# Editing a minibinder against a PilT-like protein

Our target is a bacterial PilT-like protein, or possibly one domain of it, with this sequence: MNLLLDTHVFLWLRLTPDKISPKILDAYYDINNEVFLSMASIWEIQIKFQLGKLELSLPLNQLIQEQRINNGLLILPIETDHIYALNELPRHHNDPFDRMILAQAKLENLHLVSADTVFSHYDVDLIW

Its site is mostly helical, with contributions from loops and a strand. Facing it is a 68-residue minibinder that starts as: SNEEERAKLKKAIKKAQKEIKFLEYEIIKLERSGDDSKDTQQRIKDAEEELAIVQAINKALTEALAAL

On the target, keep two stretches in mind: one from R14 to V35, the other from E66 to G72. Every structure and binding effect you will meet here is computed, not measured. We compare each design with the incumbent, the best design so far.

## 1. E24L

Computationally, the binder carrying E24L binds far worse than the incumbent. On the binder's first helix, E24 forms a salt bridge with target R14 and hydrogen bonds with target Y29 and N71. Leucine can do neither, which may be why no reliable binding arrangement emerges.

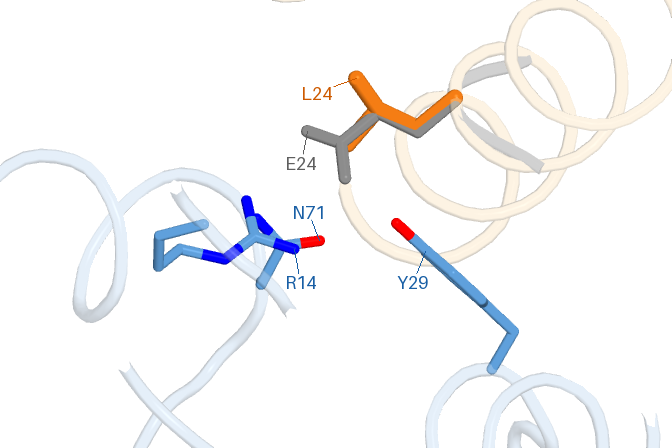
E24L overlaid on the earlier design's pose, with the old side chain gray, the new one orange, and target R14, Y29 and N71 blue. Only one of the repeated predictions is pictured each time, with dashes for its possible hydrogen bonds; the discussion ignores those that don't recur across predictions.

## 2. K21H

With K21H, predicted affinity for the target falls sharply. Binder K21, also on the first helix, lies against target Y29 and N71. Histidine is shorter and stiffer and may not fit that surface, though the variant's placement is too uncertain to tell.

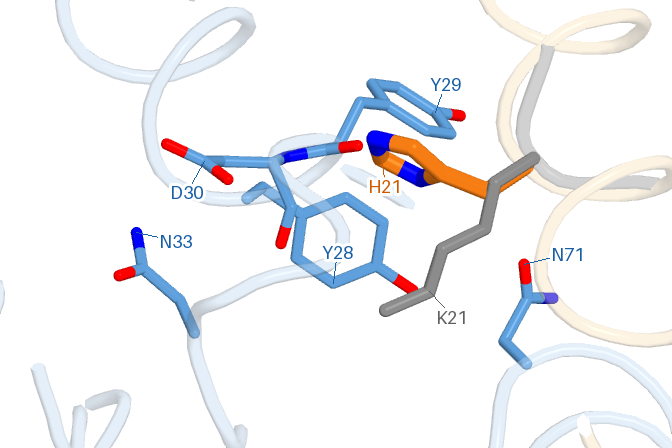
K21H overlaid on the earlier pose, near target Y28, Y29 and N71.

## 3. R32D

Should we make R32D, recognition of the target is expected to deteriorate badly. From the binder's first helix, R32 hydrogen-bonds to the backbone of target I20. Aspartate lacks arginine's reach and its hydrogen-bond donors, a plausible reason why this design finds no convincing fit.

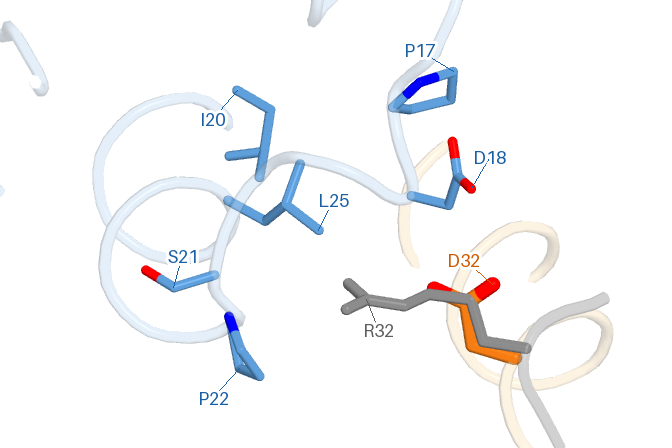
R32D with target P17, D18 and I20.

## 4. N58Q

The N58Q variant's modelled engagement with the target fades dramatically. We are now on the binder's second helix, where N58 hydrogen-bonds to the backbone of target I69. Glutamine offers the same amide on a longer arm, yet the complex becomes uncertain. Perhaps space is tight here.

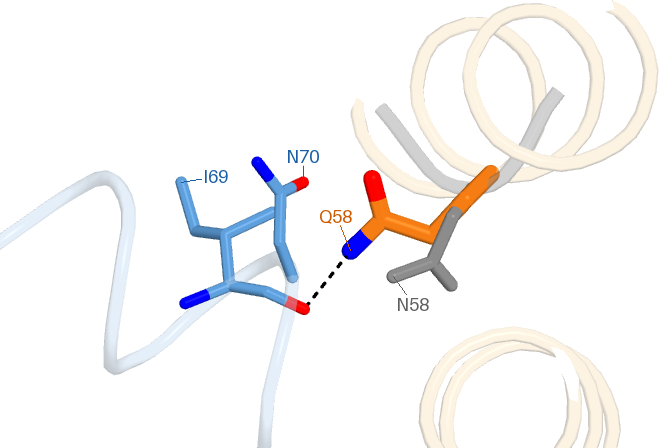
N58Q beside target I69 and N70.

## 5. Y25R

Let's talk about Y25R. It hurts predicted binding. On the first helix, binder Y25 rests against target L25, D26 and Y29 and hydrogen-bonds to that aspartate. Arginine keeps only the Y29 contact, suggesting that the ring covers this patch better. Nearby, target P17 gains a backbone hydrogen bond from binder R32 but loses touch with binder I28.

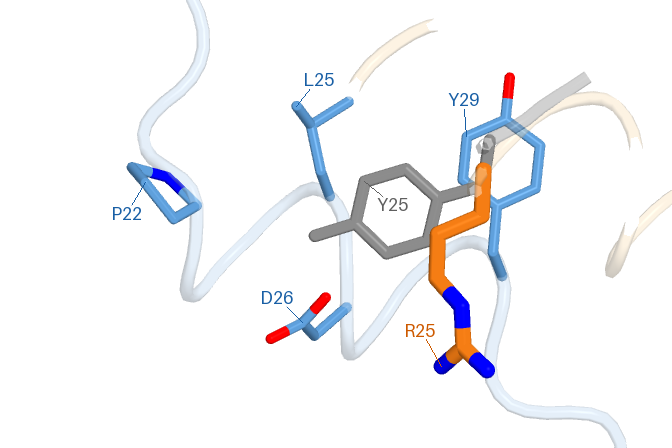
Y25R with target P22, L25, D26 and Y29.

## 6. N58A

In the N58A variant, predicted binding is stronger than in the incumbent. The binder gives up its hydrogen bond from N58 to the backbone of target I69, and alanine only grazes target I69 and N70. Alanine is small and favors helices, which may outweigh the lost bond. We carry N58A forward.

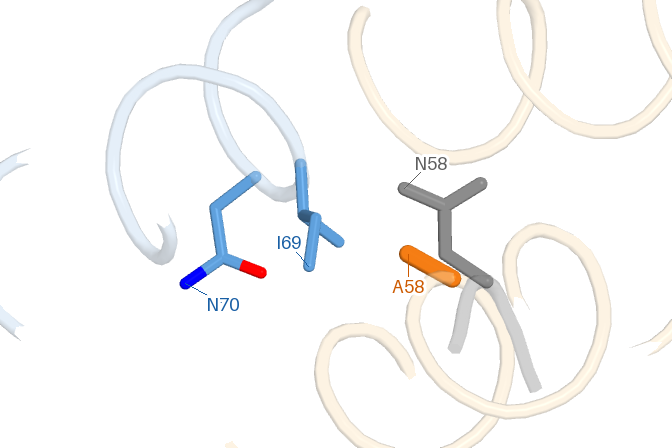
N58A beside target I69 and N70.

## 7. K59R

Computationally, adding K59R makes the binder compare favorably with the incumbent. At this second-helix position, lysine and arginine alike just brush target I69, so the contacts don't explain the gain. K59R joins N58A in the incumbent.

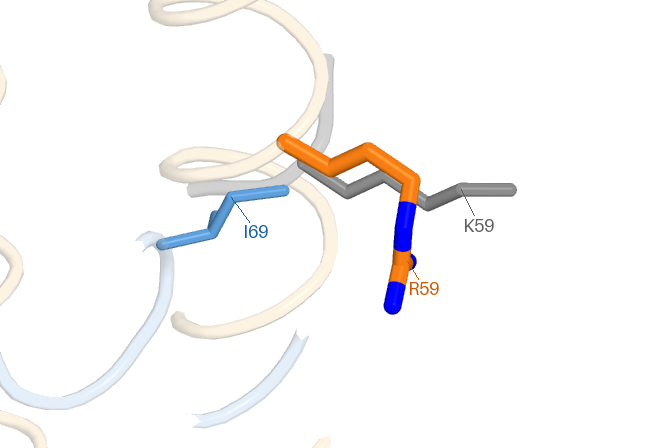
K59R near target I69.

## 8. K18F

In the event of K18F, affinity is expected to drop steeply. Binder K18, on the first helix, leans on target I31. Phenylalanine might seem a natural partner for isoleucine, but this design cannot be placed with confidence. The rigid ring may be too bulky.

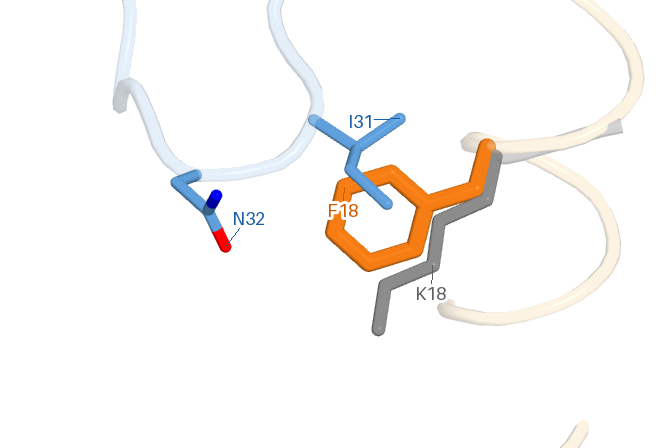
K18F overlaid on the earlier pose, near target I31 and N32.

## 9. E24D

Should we make E24D, predicted recognition continues about unaltered. The shorter aspartate still touches and hydrogen-bonds to target Y29, but lacks glutamate's links to target R14 and N71. Binder I28 also leaves target L25, and binder R32 loses its bond to the backbone of target D18. Recalling leucine, we can infer that an acidic or hydrogen-bonding group matters more than exact reach. The incumbent keeps E24.

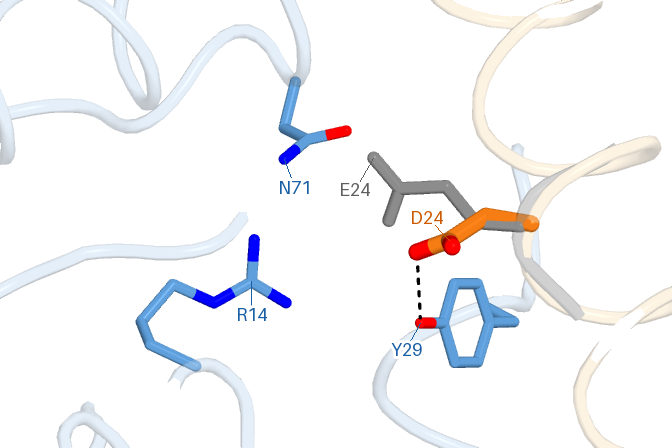
E24D with target R14, Y29 and N71.

## 10. I20Q

The I20Q variant's computed engagement with the target weakens greatly. Binder I20, on the first helix, sits against target N70. Glutamine keeps that contact and adds a hydrogen bond to the same residue's backbone. However, binder Q17 loses contact with target N71, and binder K21 loses its bond to the backbone of target Y28. The new bond may come at its neighbors' expense.

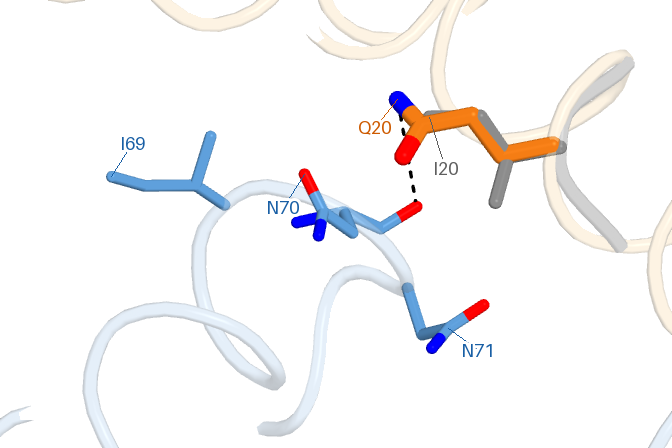
I20Q with target I69, N70 and N71.

## 11. I28F

Let's turn to I28F. It leaves predicted binding about the same. At this first-helix position, isoleucine touches target L25 and Y29, while phenylalanine touches target P17 and L25.

Other contacts shuffle too. Binder Q17 reaches target G72, and binder R32 trades its backbone hydrogen bond with target D18 for a salt bridge. Binder K21 leaves target N71, and binder E24 loses its hydrogen bond to target Y29. Gains and losses seem to cancel, and the incumbent keeps I28.

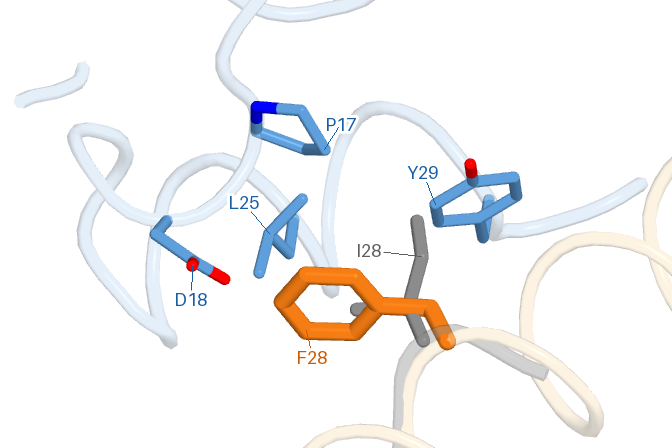
I28F with target P17, D18, L25 and Y29.

## 12. A58Y

In the A58Y variant, modelled binding is far weaker than in the incumbent. Where alanine skims target I69 and N70, tyrosine leaves us without a dependable complex. Together with glutamine, it points to limited room at this position.

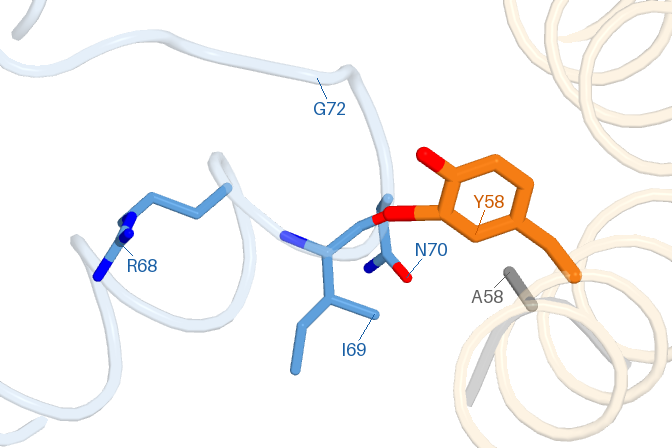
A58Y with target R68, I69, N70 and G72.

## 13. K18N

Computationally, the binder carrying K18N binds better than the incumbent. Asparagine contacts target I31 just as lysine does, so the contacts offer no clear reason. A compact polar side chain may simply sit more comfortably than a long charged one or a ring. We carry K18N forward with N58A and K59R.

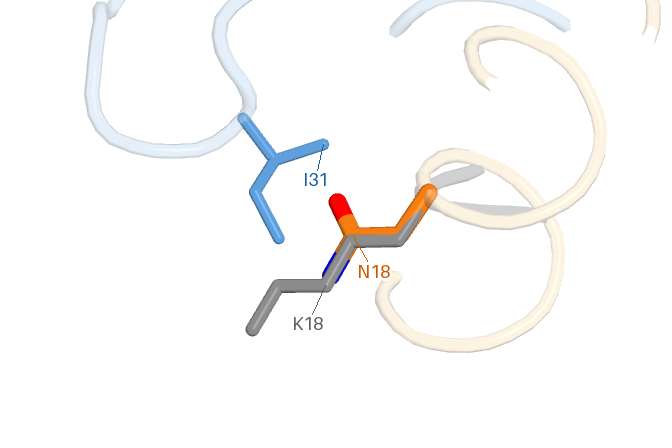
K18N beside target I31.

## 14. Q17E

With Q17E, predicted affinity plunges. On the first helix, binder Q17 hydrogen-bonds to the backbone of target R68 and I69 and nestles against target N70 and N71. Glutamate has nearly the same shape, but yields no trustworthy arrangement. It probably puts a negative charge where backbone carbonyls need a donor.

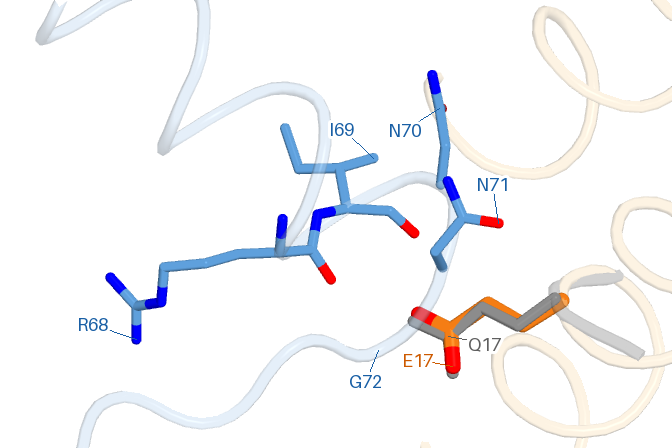
Q17E overlaid on the earlier pose, near target R68, I69, N70 and N71.

## 15. Y25L

Should we make Y25L, recognition is predicted to deteriorate. The binder's new leucine retains contact with target Y29 but loses target L25 and D26, including the hydrogen bond. Arginine shows the same pattern, so neither length nor hydrophobicity alone seems to replace tyrosine.

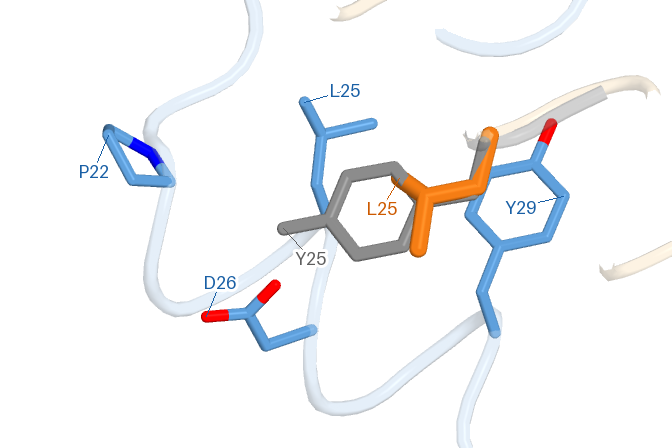
Y25L with target P22, L25, D26 and Y29.

## 16. E48K

The E48K variant's predicted engagement remains roughly steady. This edit reverses a charge on the binder's second helix, but neither side chain makes lasting contact with the target, which probably explains the indifference. The incumbent keeps E48.

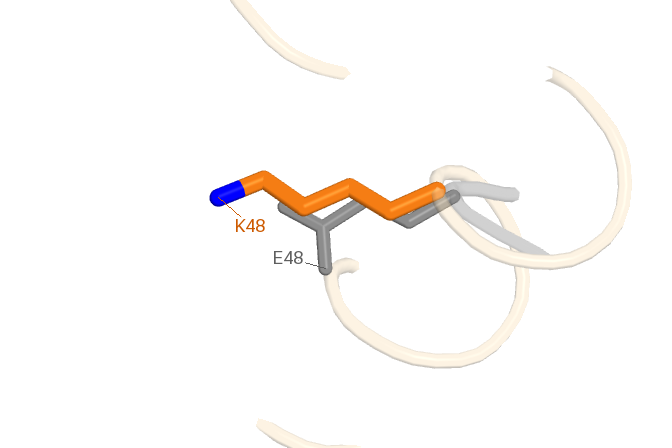
E48K, with no target residue close enough to draw.

## 17. R6E

Let's consider R6E. It hardly changes computed binding. This position on the binder's first helix has no consistent partner on the target with either charge, so we would expect little effect. The incumbent keeps R6.

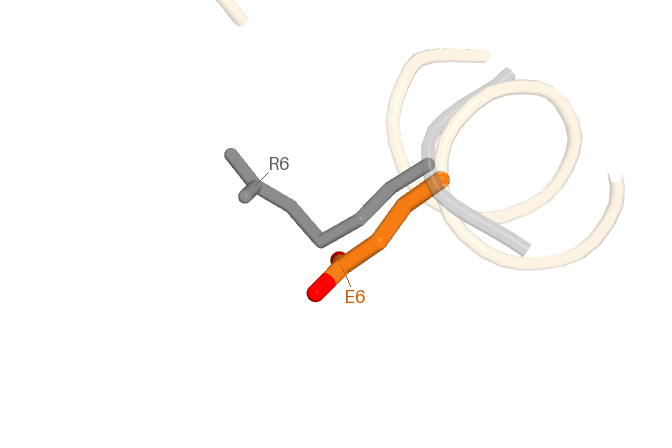
R6E, with no target residue near enough to show.

## 18. K21M

In the K21M variant, the predicted hold on the target is much weaker than the incumbent's. Binder K21 now hydrogen-bonds to the backbone of target Y28 while lying along target Y29 and N71. Methionine is long and flexible too, but like histidine it gives no well-defined complex. Lysine's charged tip probably matters along with its reach.

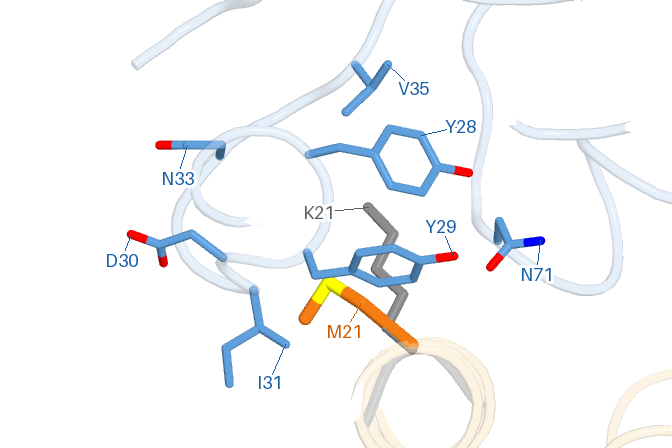
K21M overlaid on the earlier pose, near target Y28, Y29 and N71.

## What this target wants from a binder

The best design of the series carries K18N, N58A and K59R, and its sequence is: SNEEERAKLKKAIKKAQNEIKFLEYEIIKLERSGDDSKDTQQRIKDAEEELAIVQAIARALTEALAAL

It is predicted to bind far better than the start, with a confidently modelled interface.

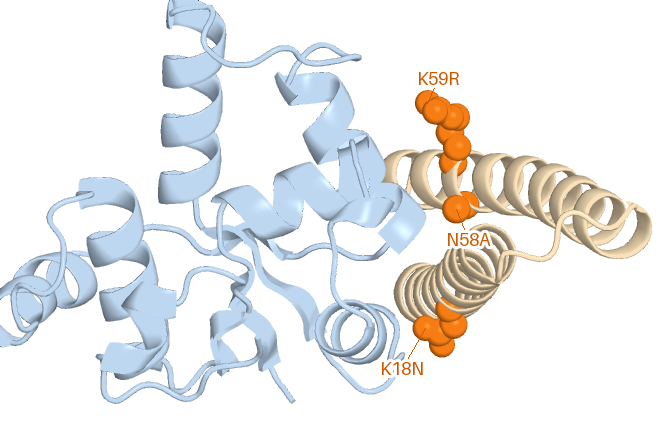
The final complex, with the target pale blue, the binder pale orange, and the side chains that differ from the start as orange spheres.

In the predictions, the binder's first helix carries most of the interface. They favor side chains that can donate hydrogen bonds to the target's backbone: a neutral amide at binder Q17, and long, positive side chains at binder K21 and R32. At binder position 24 they favor an acid facing target Y29, with glutamate and aspartate about equal. For packing, they prefer hydrophobic isoleucine at binder position 20 and tyrosine's ring and hydroxyl at 25, while 28 accepts isoleucine or phenylalanine.

Around that core, the predictions favor a binder with compact asparagine at 18, small alanine at 58 and, for unclear reasons, arginine at 59. Binder K14, Q55 and T62 meet target E34, N70 and I69 respectively, though no edit tests them. Reversing the charge at binder position 6 or 48 makes little difference.

What the predictions tell us to avoid on the binder is an aromatic ring at 18, extra bulk at 58, an acid at 17 or 32, glutamine at 20, leucine at 24, and giving up K21 or Y25. They also favor judging each hydrogen bond in context: the design that adds one at binder position 20 fares far worse, while the design that swaps one for alanine at 58 fares better.